Designing a minibinder against a PepSY-like domain

This site poses a problem of mixed chemistry. Acidic side chains lie close to hydrophobic strand residues, so a binder has to cover nonpolar surface without burying charges that lack a partner. The target is a beta-lactamase-inhibitor-like PepSY-like domain-containing protein from Eubacteriales, and the binder is an 81-residue helical miniprotein.

Target sequence: MSIKKFLFTGITTCLIASSTIPIFASAPQVDLNNPLSISFVLDQLEDKLEKSSDKQYKIDWDFEIIYNNGKVLVVIEYDKEDAKAFKKLTKADLEKLVTAIATEITTTLGKQDIPIQGIIIEDDAAQPTHQFSYNNGKLDIK

Starting binder: SDQIEIILRIYRRVKRALLMRKFLLADDNDDDDDDDEIESLVDEFLEAIDEYFKAKNGKGKDRTFRRIFLIYLRIIRKIIQ

Modelled complex:
Amino acid sequence: MSIKKFLFTGITTCLIASSTIPIFASAPQVDLNNPLSISFVLDQLEDKLEKSSDKQYKIDWDFEIIYNNGKVLVVIEYDKEDAKAFKKLTKADLEKLVTAIATEITTTLGKQDIPIQGIIIEDDAAQPTHQFSYNNGKLDIK
Amino acid sequence: SDQIEIILRIYRRVKRALLMRKFLLADDNDDDDDDDEIESLVDEFLEAIDEYFKAKNGKGKDRTFRRIFLIYLRIIRKIIQ
């Protein structure tokens, strides 16, 4: 991850209130050699996935998706108020959630073989509930 | 205010970066000197946030806000090298 990706993500959110945002007419238009393009696309994808996943699971999710040195890092966070709902999810439910996120990432970036690693964690917890990897369609959740 | 919202967002980003470092980047981060530096930067970060909320006027808040943002950039640069 570059400093420009980070600045663009954080500062872009502030500047949206005071500046014109480029409108992308069609997706995906990702240049994998341009860290700012990747950062912007992944931030939009986070918002999309949070809205759809919140609705599907009735859990307030917060996702962080970062492209770093040829791989994608993911944090899937849920609020402690939703801990009971989260605990009712089966392993199959978690596999569906992670697969949906992973396939949207690979489709959006246009690269099916990009390795993805991530965690699922309760807000403010010191330890994740699960760790996962997704590579070439193979999912592993621990 | 806008500054408070930005501080909260920056705080969450630092927390998530630390989680990524601990659980996803562990194989790439085997330098104990980096751990000490990151811990010191996080301490500075939290101190600067405390100073922001203790500042009594807008000029003091603007100064501490800039310090918070600069420390945040140092933390992210160190974690995501």

All structures here are computed, and whether a change helps or hurts binding is a prediction that no experiment has checked. Each variant is built on and compared with the current lead, initially the starting binder. Replacements are always in the binder.

1. Glutamine in place of Arg9, glutamate in place of Arg16, phenylalanine in place of Leu24 and lysine in place of Tyr72 are together computed to be unfavorable. No reliable pose emerges. In the lead, Arg16 forms salt bridges with the target's Asp62, Glu64 and Glu77, so charge reversal is a plausible cause, though it is not isolated.

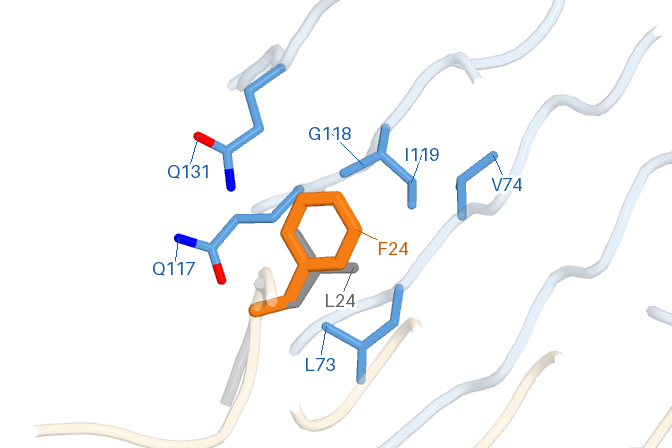
Phenylalanine in place of Leu24, overlaid on the earlier pose near target Leu73 and Gln117 to Ile119, with the old side chain gray, the new one orange and target residues blue. In every panel, a dashed line is a polar contact in that particular model; some don't hold up in repeat predictions, and the text doesn't count them.

2. With arginine in place of Leu19 and isoleucine in place of Leu25, the design comes out behind in the prediction. The two leucines rest on the target's Ile121 and Leu73, respectively. A charge may suit the first contact poorly, but the variant's placement is too uncertain to tell.

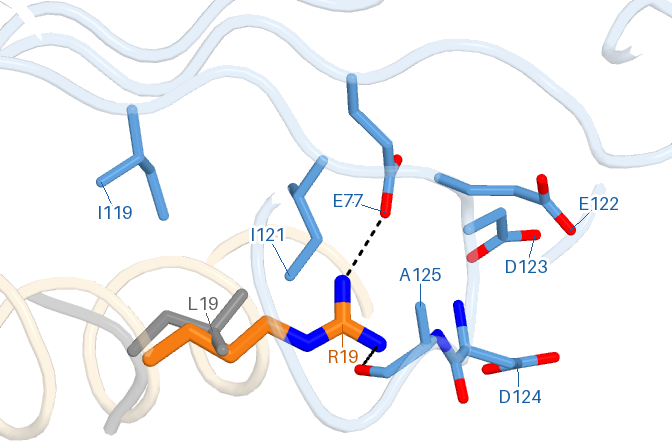
Arginine in place of Leu19, near target Ile119, Ile121 and Asp123.

3. Isoleucine in place of Leu8 plus lysine in place of Phe65 is predicted to stabilize the complex, and this becomes the current lead. Neither old residue has a consistent target contact, and afterwards Ile8 only grazes the target's Leu15. The binder repositions, but these contacts do not explain the gain.

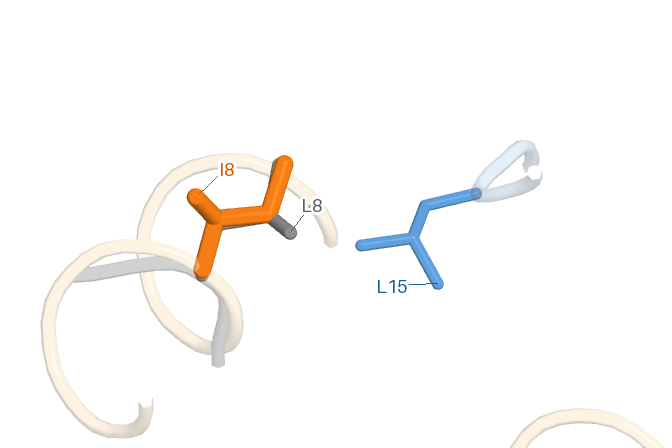
Isoleucine in place of Leu8 beside target Leu15, with the old binder overlaid on the new pose.

4. A variant with isoleucine in place of Leu18, histidine in place of Phe69, threonine in place of Ile80 and leucine in place of Gln81 comes out behind in the prediction. It cannot be placed with confidence. Ile80, in the binder's third helix, lies against the target's Ile66 and Asn68 in the lead, and a smaller, polar threonine may cover them less well.

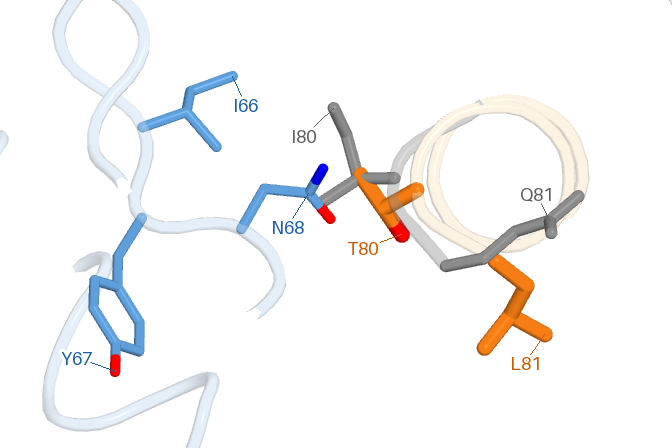
Threonine in place of Ile80 and leucine in place of Gln81, overlaid on the earlier pose near target Ile66 and Asn68.

5. Lysine in place of Arg13 and phenylalanine in place of Ile80 are computed to be favorable, and both are carried forward. Arg13 pairs with the target's Asp43, whereas Lys13, in a shifted pose, reaches both Asp43 and Glu64. Phe80 keeps the contacts with target Ile66 and Asn68. Either the added salt bridge or the larger nonpolar surface could be responsible.

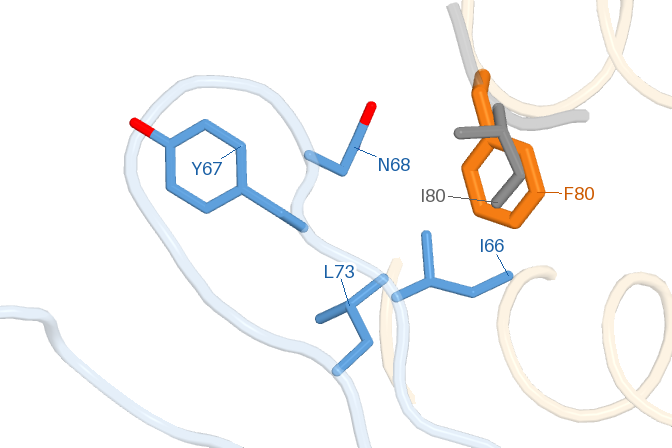
Phenylalanine in place of Ile80, near target Ile66, Asn68 and Leu73.

6. Combining phenylalanine in place of Tyr11 with arginine in place of Leu25 is predicted to destabilize the complex substantially. Phe11 extends its contact from the target's Phe6 to Gly10 and Ile11, while loop residue 25 leaves target Leu73. As the binder moves, its Lys15 loses salt bridges to Glu77, Asp123 and Asp124. The new contacts, including backbone hydrogen bonds from both Lys13 and Lys15, apparently do not compensate.

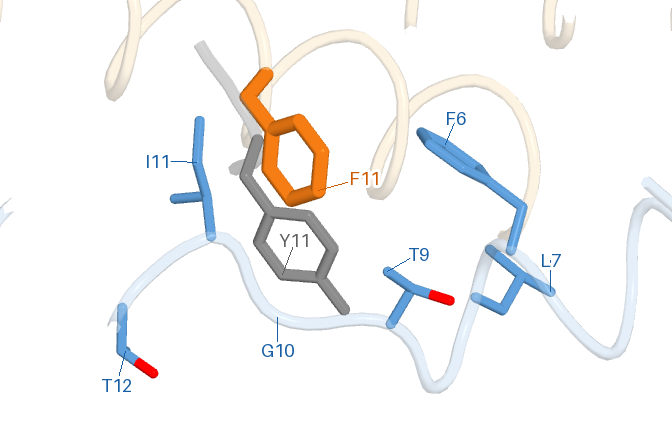
Phenylalanine in place of Tyr11, near target Phe6, Gly10 and Ile11.

7. Leucine in place of Ile6, leucine in place of Met20 and glutamate in place of Asp33 leave the prediction essentially unchanged, so the lead stays. Residue 20 keeps the target's Leu73 and Val75, and trades Glu64, Ile66 and Val74 for Ile119. The binder's Lys15 again loses its three salt bridges, so that loss need not be costly, perhaps because Arg9, Leu19 and Leu24 gain packing here.

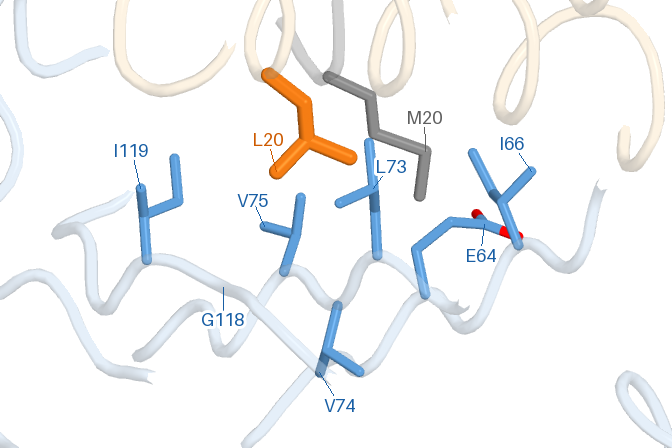
Leucine in place of Met20, near target Leu73, Val75 and Ile119.

8. The variant carrying isoleucine in place of Glu5, alanine in place of Arg16 and leucine in place of Arg66 comes out ahead in the prediction and becomes the current lead. Ala16 gives up salt bridges to the target's Asp62 and Glu77 but still touches Glu64 and Val75. The pose changes, and the binder's Arg9 gains a salt bridge to Asp43. A small residue at 16 may let the first helix settle differently, although the other two replacements could contribute without touching the target.

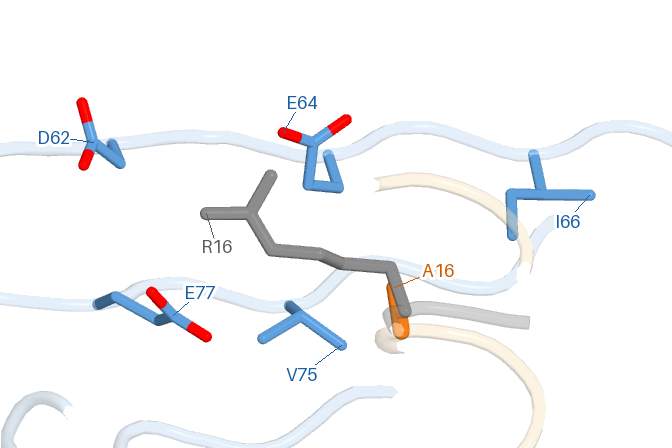
Alanine in place of Arg16, near target Asp62, Glu64, Val75 and Glu77.

9. Lysine in place of Arg9, phenylalanine in place of Tyr11, methionine in place of Phe23 and leucine in place of Phe80 are computed to be strongly unfavorable. Arg9 bridges the target's Asp43, Glu46 and Asp47 and hydrogen-bonds to the Asp43 backbone, while Lys9 hardly reaches Asp43. Arginine's broad guanidinium group probably serves this cluster better. Residue 23 also loses target Ala126, and residue 80 loses Ile66 and Lys71, so the cost may be shared.

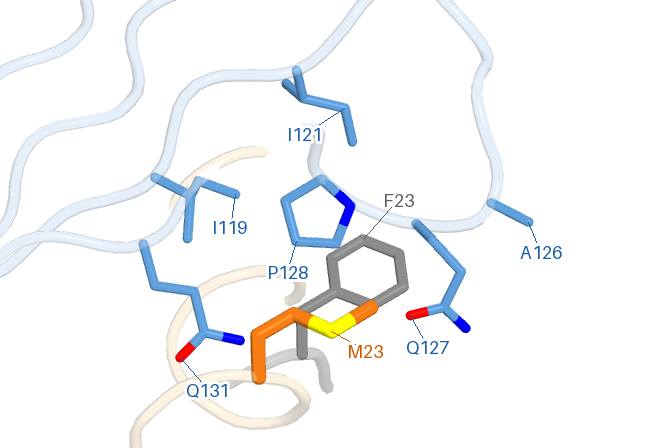
Methionine in place of Phe23, near target Ala126, Gln127 and Pro128.

10. Leucine in place of Met20, now with valine in place of Leu25, is predicted to stabilize the complex, and the pair joins the lead. Leu20 sits on the target's Leu73, Val75 and Ile119, dropping methionine's contacts with Gln117 and Gly118. The binder's Leu19 gains Ile119 and Ile121, while Phe80 leaves Ile66 and Asn68. Residue 25 makes no lasting contact before or after. A better hydrophobic fit is plausible, though Leu20 brought no net gain in variant 7, with different companions.

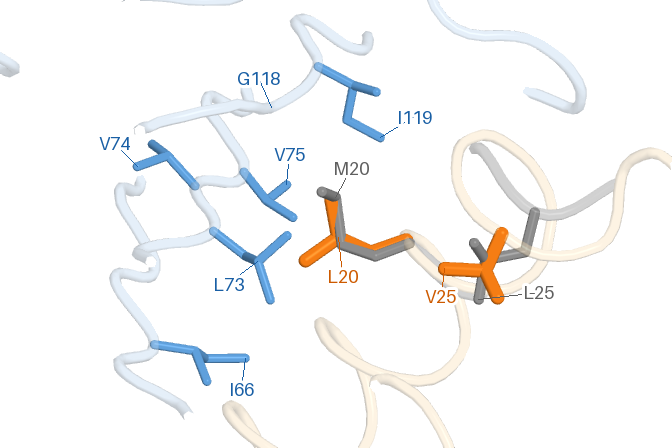
Leucine in place of Met20 and valine in place of Leu25, near target Leu73, Val75 and Ile119, with the old binder overlaid on the new pose.

11. With glutamate in place of Arg12, glycine in place of Ala16, glutamine in place of Leu20 and alanine in place of Arg77, the design comes out far behind in the prediction. No dependable pose is found, and there are several suspects. Glu12 puts an acid near the target's Glu64, glycine tends to weaken helices, and Gln20 brings a polar amide to a hydrophobic patch.

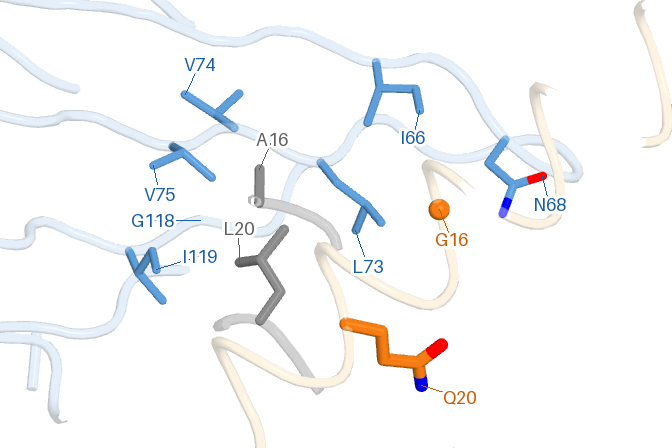
Glutamine in place of Leu20 and glycine in place of Ala16, near target Leu73, Val75 and Ile119.

12. Leucine in place of Arg12 and valine in place of Ile76 are computed to be about neutral and are not kept. Residue 12 only brushes the target's Glu64 in either form, and Val76 retains isoleucine's contacts with Ile66 and Asn68. Neither the charge at 12 nor the extra carbon at 76 seems essential.

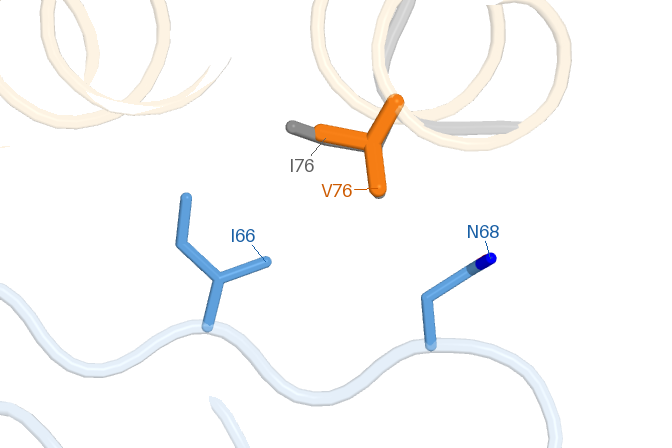
Valine in place of Ile76, beside target Ile66 and Asn68, with the old binder overlaid on the new pose.

13. Asparagine in place of Asp2 with tyrosine in place of Phe23 comes out level with the current lead in the prediction. Tyr23 preserves the ring's packing on the target's Ile119, Gln127 and Pro128 and adds a hydrogen bond to the Ala126 backbone. The binder's Arg12 also pairs with Asp62. Such polar bonds may only repay the cost of displacing water, and the lead is unchanged.

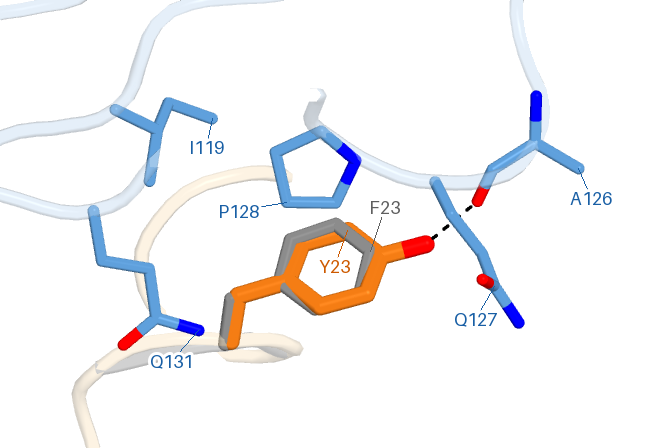
Tyrosine in place of Phe23, near target Ile119 and Ala126 to Pro128, with the old binder overlaid on the new pose.

14. Glutamine in place of Asp2 and leucine in place of Phe80 are predicted to destabilize the complex. Residue 2 stays clear of the target. Leu80 keeps target Leu73 and adds a backbone hydrogen bond to Asn68, but the binder shifts: Leu19 and Leu20 both lose Ile119, and Leu19 loses Ile121. That packing seems to matter more than Arg12's new salt bridges to Asp62 and Glu64.

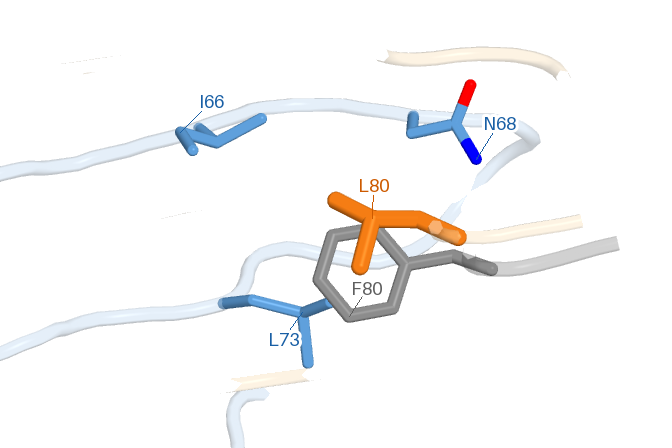
Leucine in place of Phe80, near target Ile66, Asn68 and Leu73.

15. The pairing of tyrosine in place of Ala16 and methionine in place of Ala17 is computed to be highly unfavorable. Tyr16 keeps the target's Glu64 and Val75 and adds a hydrogen bond to Glu77, while Met17 turns a faint touch on Ile66 into packing. However, the pose moves and the binder's Phe23 loses Ile119. The added bulk may push the helix out of its preferred seat.

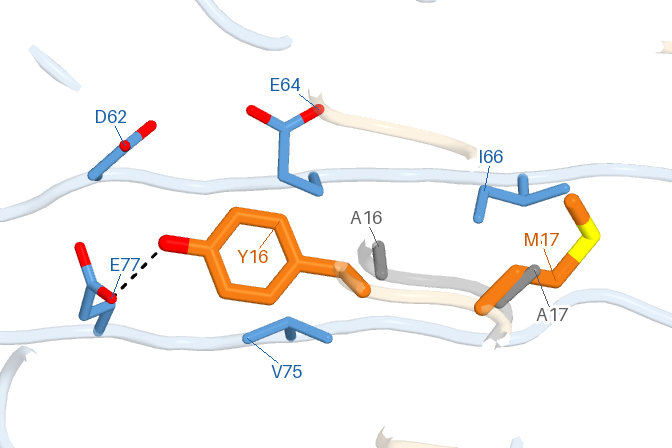
Tyrosine in place of Ala16 and methionine in place of Ala17, near target Glu64, Ile66 and Glu77, with the old binder overlaid on the new pose.

16. Phenylalanine in place of Leu24 and serine in place of Leu70 have no appreciable predicted effect, and neither is retained. Phe24 covers the target's Gln117, Gly118 and Ile119 as leucine does, but misses Gln131. Residue 70 has no stable contact. The ring is tolerated in this lead, which makes it a less likely culprit in variant 1.

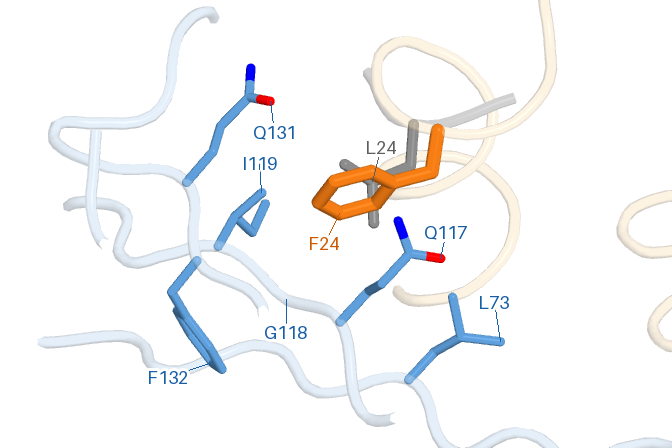
Phenylalanine in place of Leu24, near target Gln117 to Ile119 and Gln131.

17. Glutamate in place of Ser40, aspartate in place of Leu70, valine in place of Ile76 and alanine in place of Ile79 come out ahead in the prediction, giving a new lead. Only residue 76 touches the target, still at Ile66 and Asn68, and this replacement was part of a neutral pair in variant 12. The binder's Leu20 picks up target Val74, but the contacts otherwise offer little explanation.

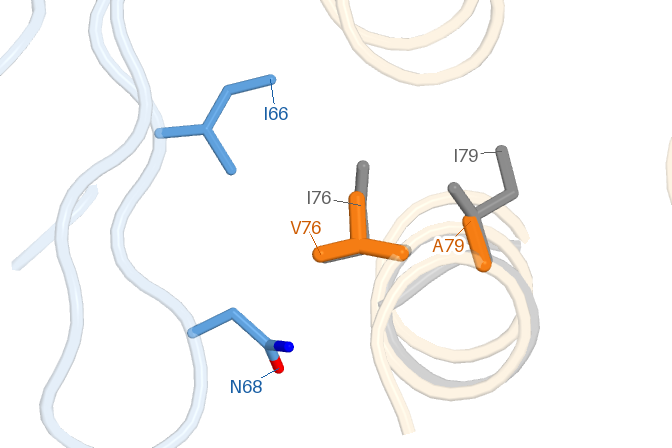
Valine in place of Ile76 and alanine in place of Ile79, with target Ile66 and Asn68.

18. Histidine in place of Lys13 together with arginine in place of Ala17 is predicted to destabilize the complex severely. Lys13 forms salt bridges with the target's Asp43, Glu46 and Glu64 and a hydrogen bond to the Ile65 backbone. The shorter, mostly neutral histidine hydrogen-bonds to Asp43 and Glu64 but forms no salt bridge. Arg17 reaches target Phe6 and Gly10, and in the altered pose the binder's Arg9 loses its backbone bond and packing at Asp43. Lost charge and added bulk may both contribute.

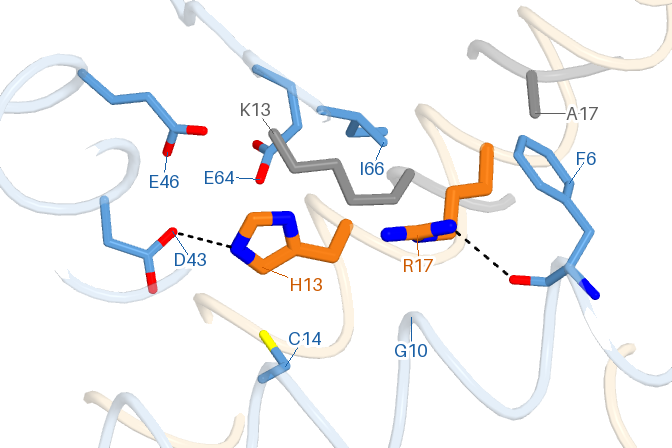
Histidine in place of Lys13 and arginine in place of Ala17, near target Phe6, Asp43, Glu46 and Glu64.

The best design overall is variant 17, which comes out far ahead of the starting binder in the prediction and has a confidently modelled interface.

Its sequence: SDQIIIIIRIYRKVKAALLLRKFLVADDNDDDDDDDEIEELVDEFLEAIDEYFKAKNGKGKDRTKLRIFDIYLRIVRKAFQ

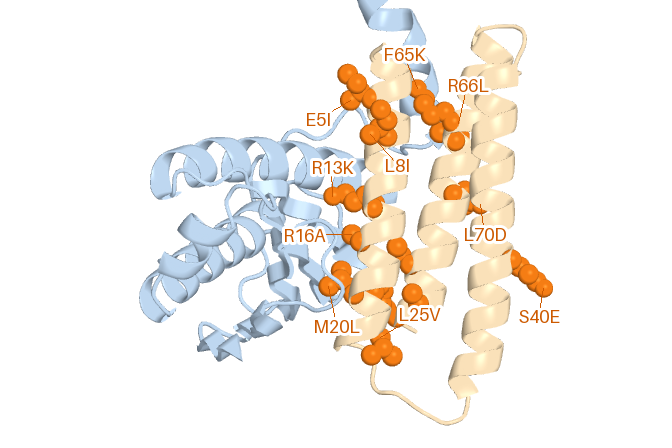
The final complex, with the target pale blue, the binder pale orange and side chains that differ from the start as orange spheres.

For this target, the predictions favor a first helix with two kinds of contact. One is long, positively charged side chains, Arg9 and Lys13, facing the target's Asp43, Glu46, Asp47 and Glu64. The other is a hydrophobic group, Leu19, Leu20, Phe23 and Leu24, covering target Leu73 to Val75, Ile119, Ile121 and Pro128. Tyrosine at 23 and phenylalanine at 24 appear tolerated. Between these two groups, the predictions favor small, helix-forming alanines at 16 and 17.

The third helix supplies further nonpolar contacts. Binder Phe69 and Leu73 lie on the target's helix around Pro35, valine or isoleucine at 76 meets target Ile66 and Asn68, and Phe80 rests on target Leu73.

The predictions disfavor variants with lysine at 9, histidine at 13, polar side chains at 19 or 20, added bulk at the 16 and 17 pair, or leucine or threonine at 80. Extra hydrogen bonds and salt bridges do not appear to make up for disturbed hydrophobic packing. Every replacement was tested alongside others, so these preferences are inferences from combinations.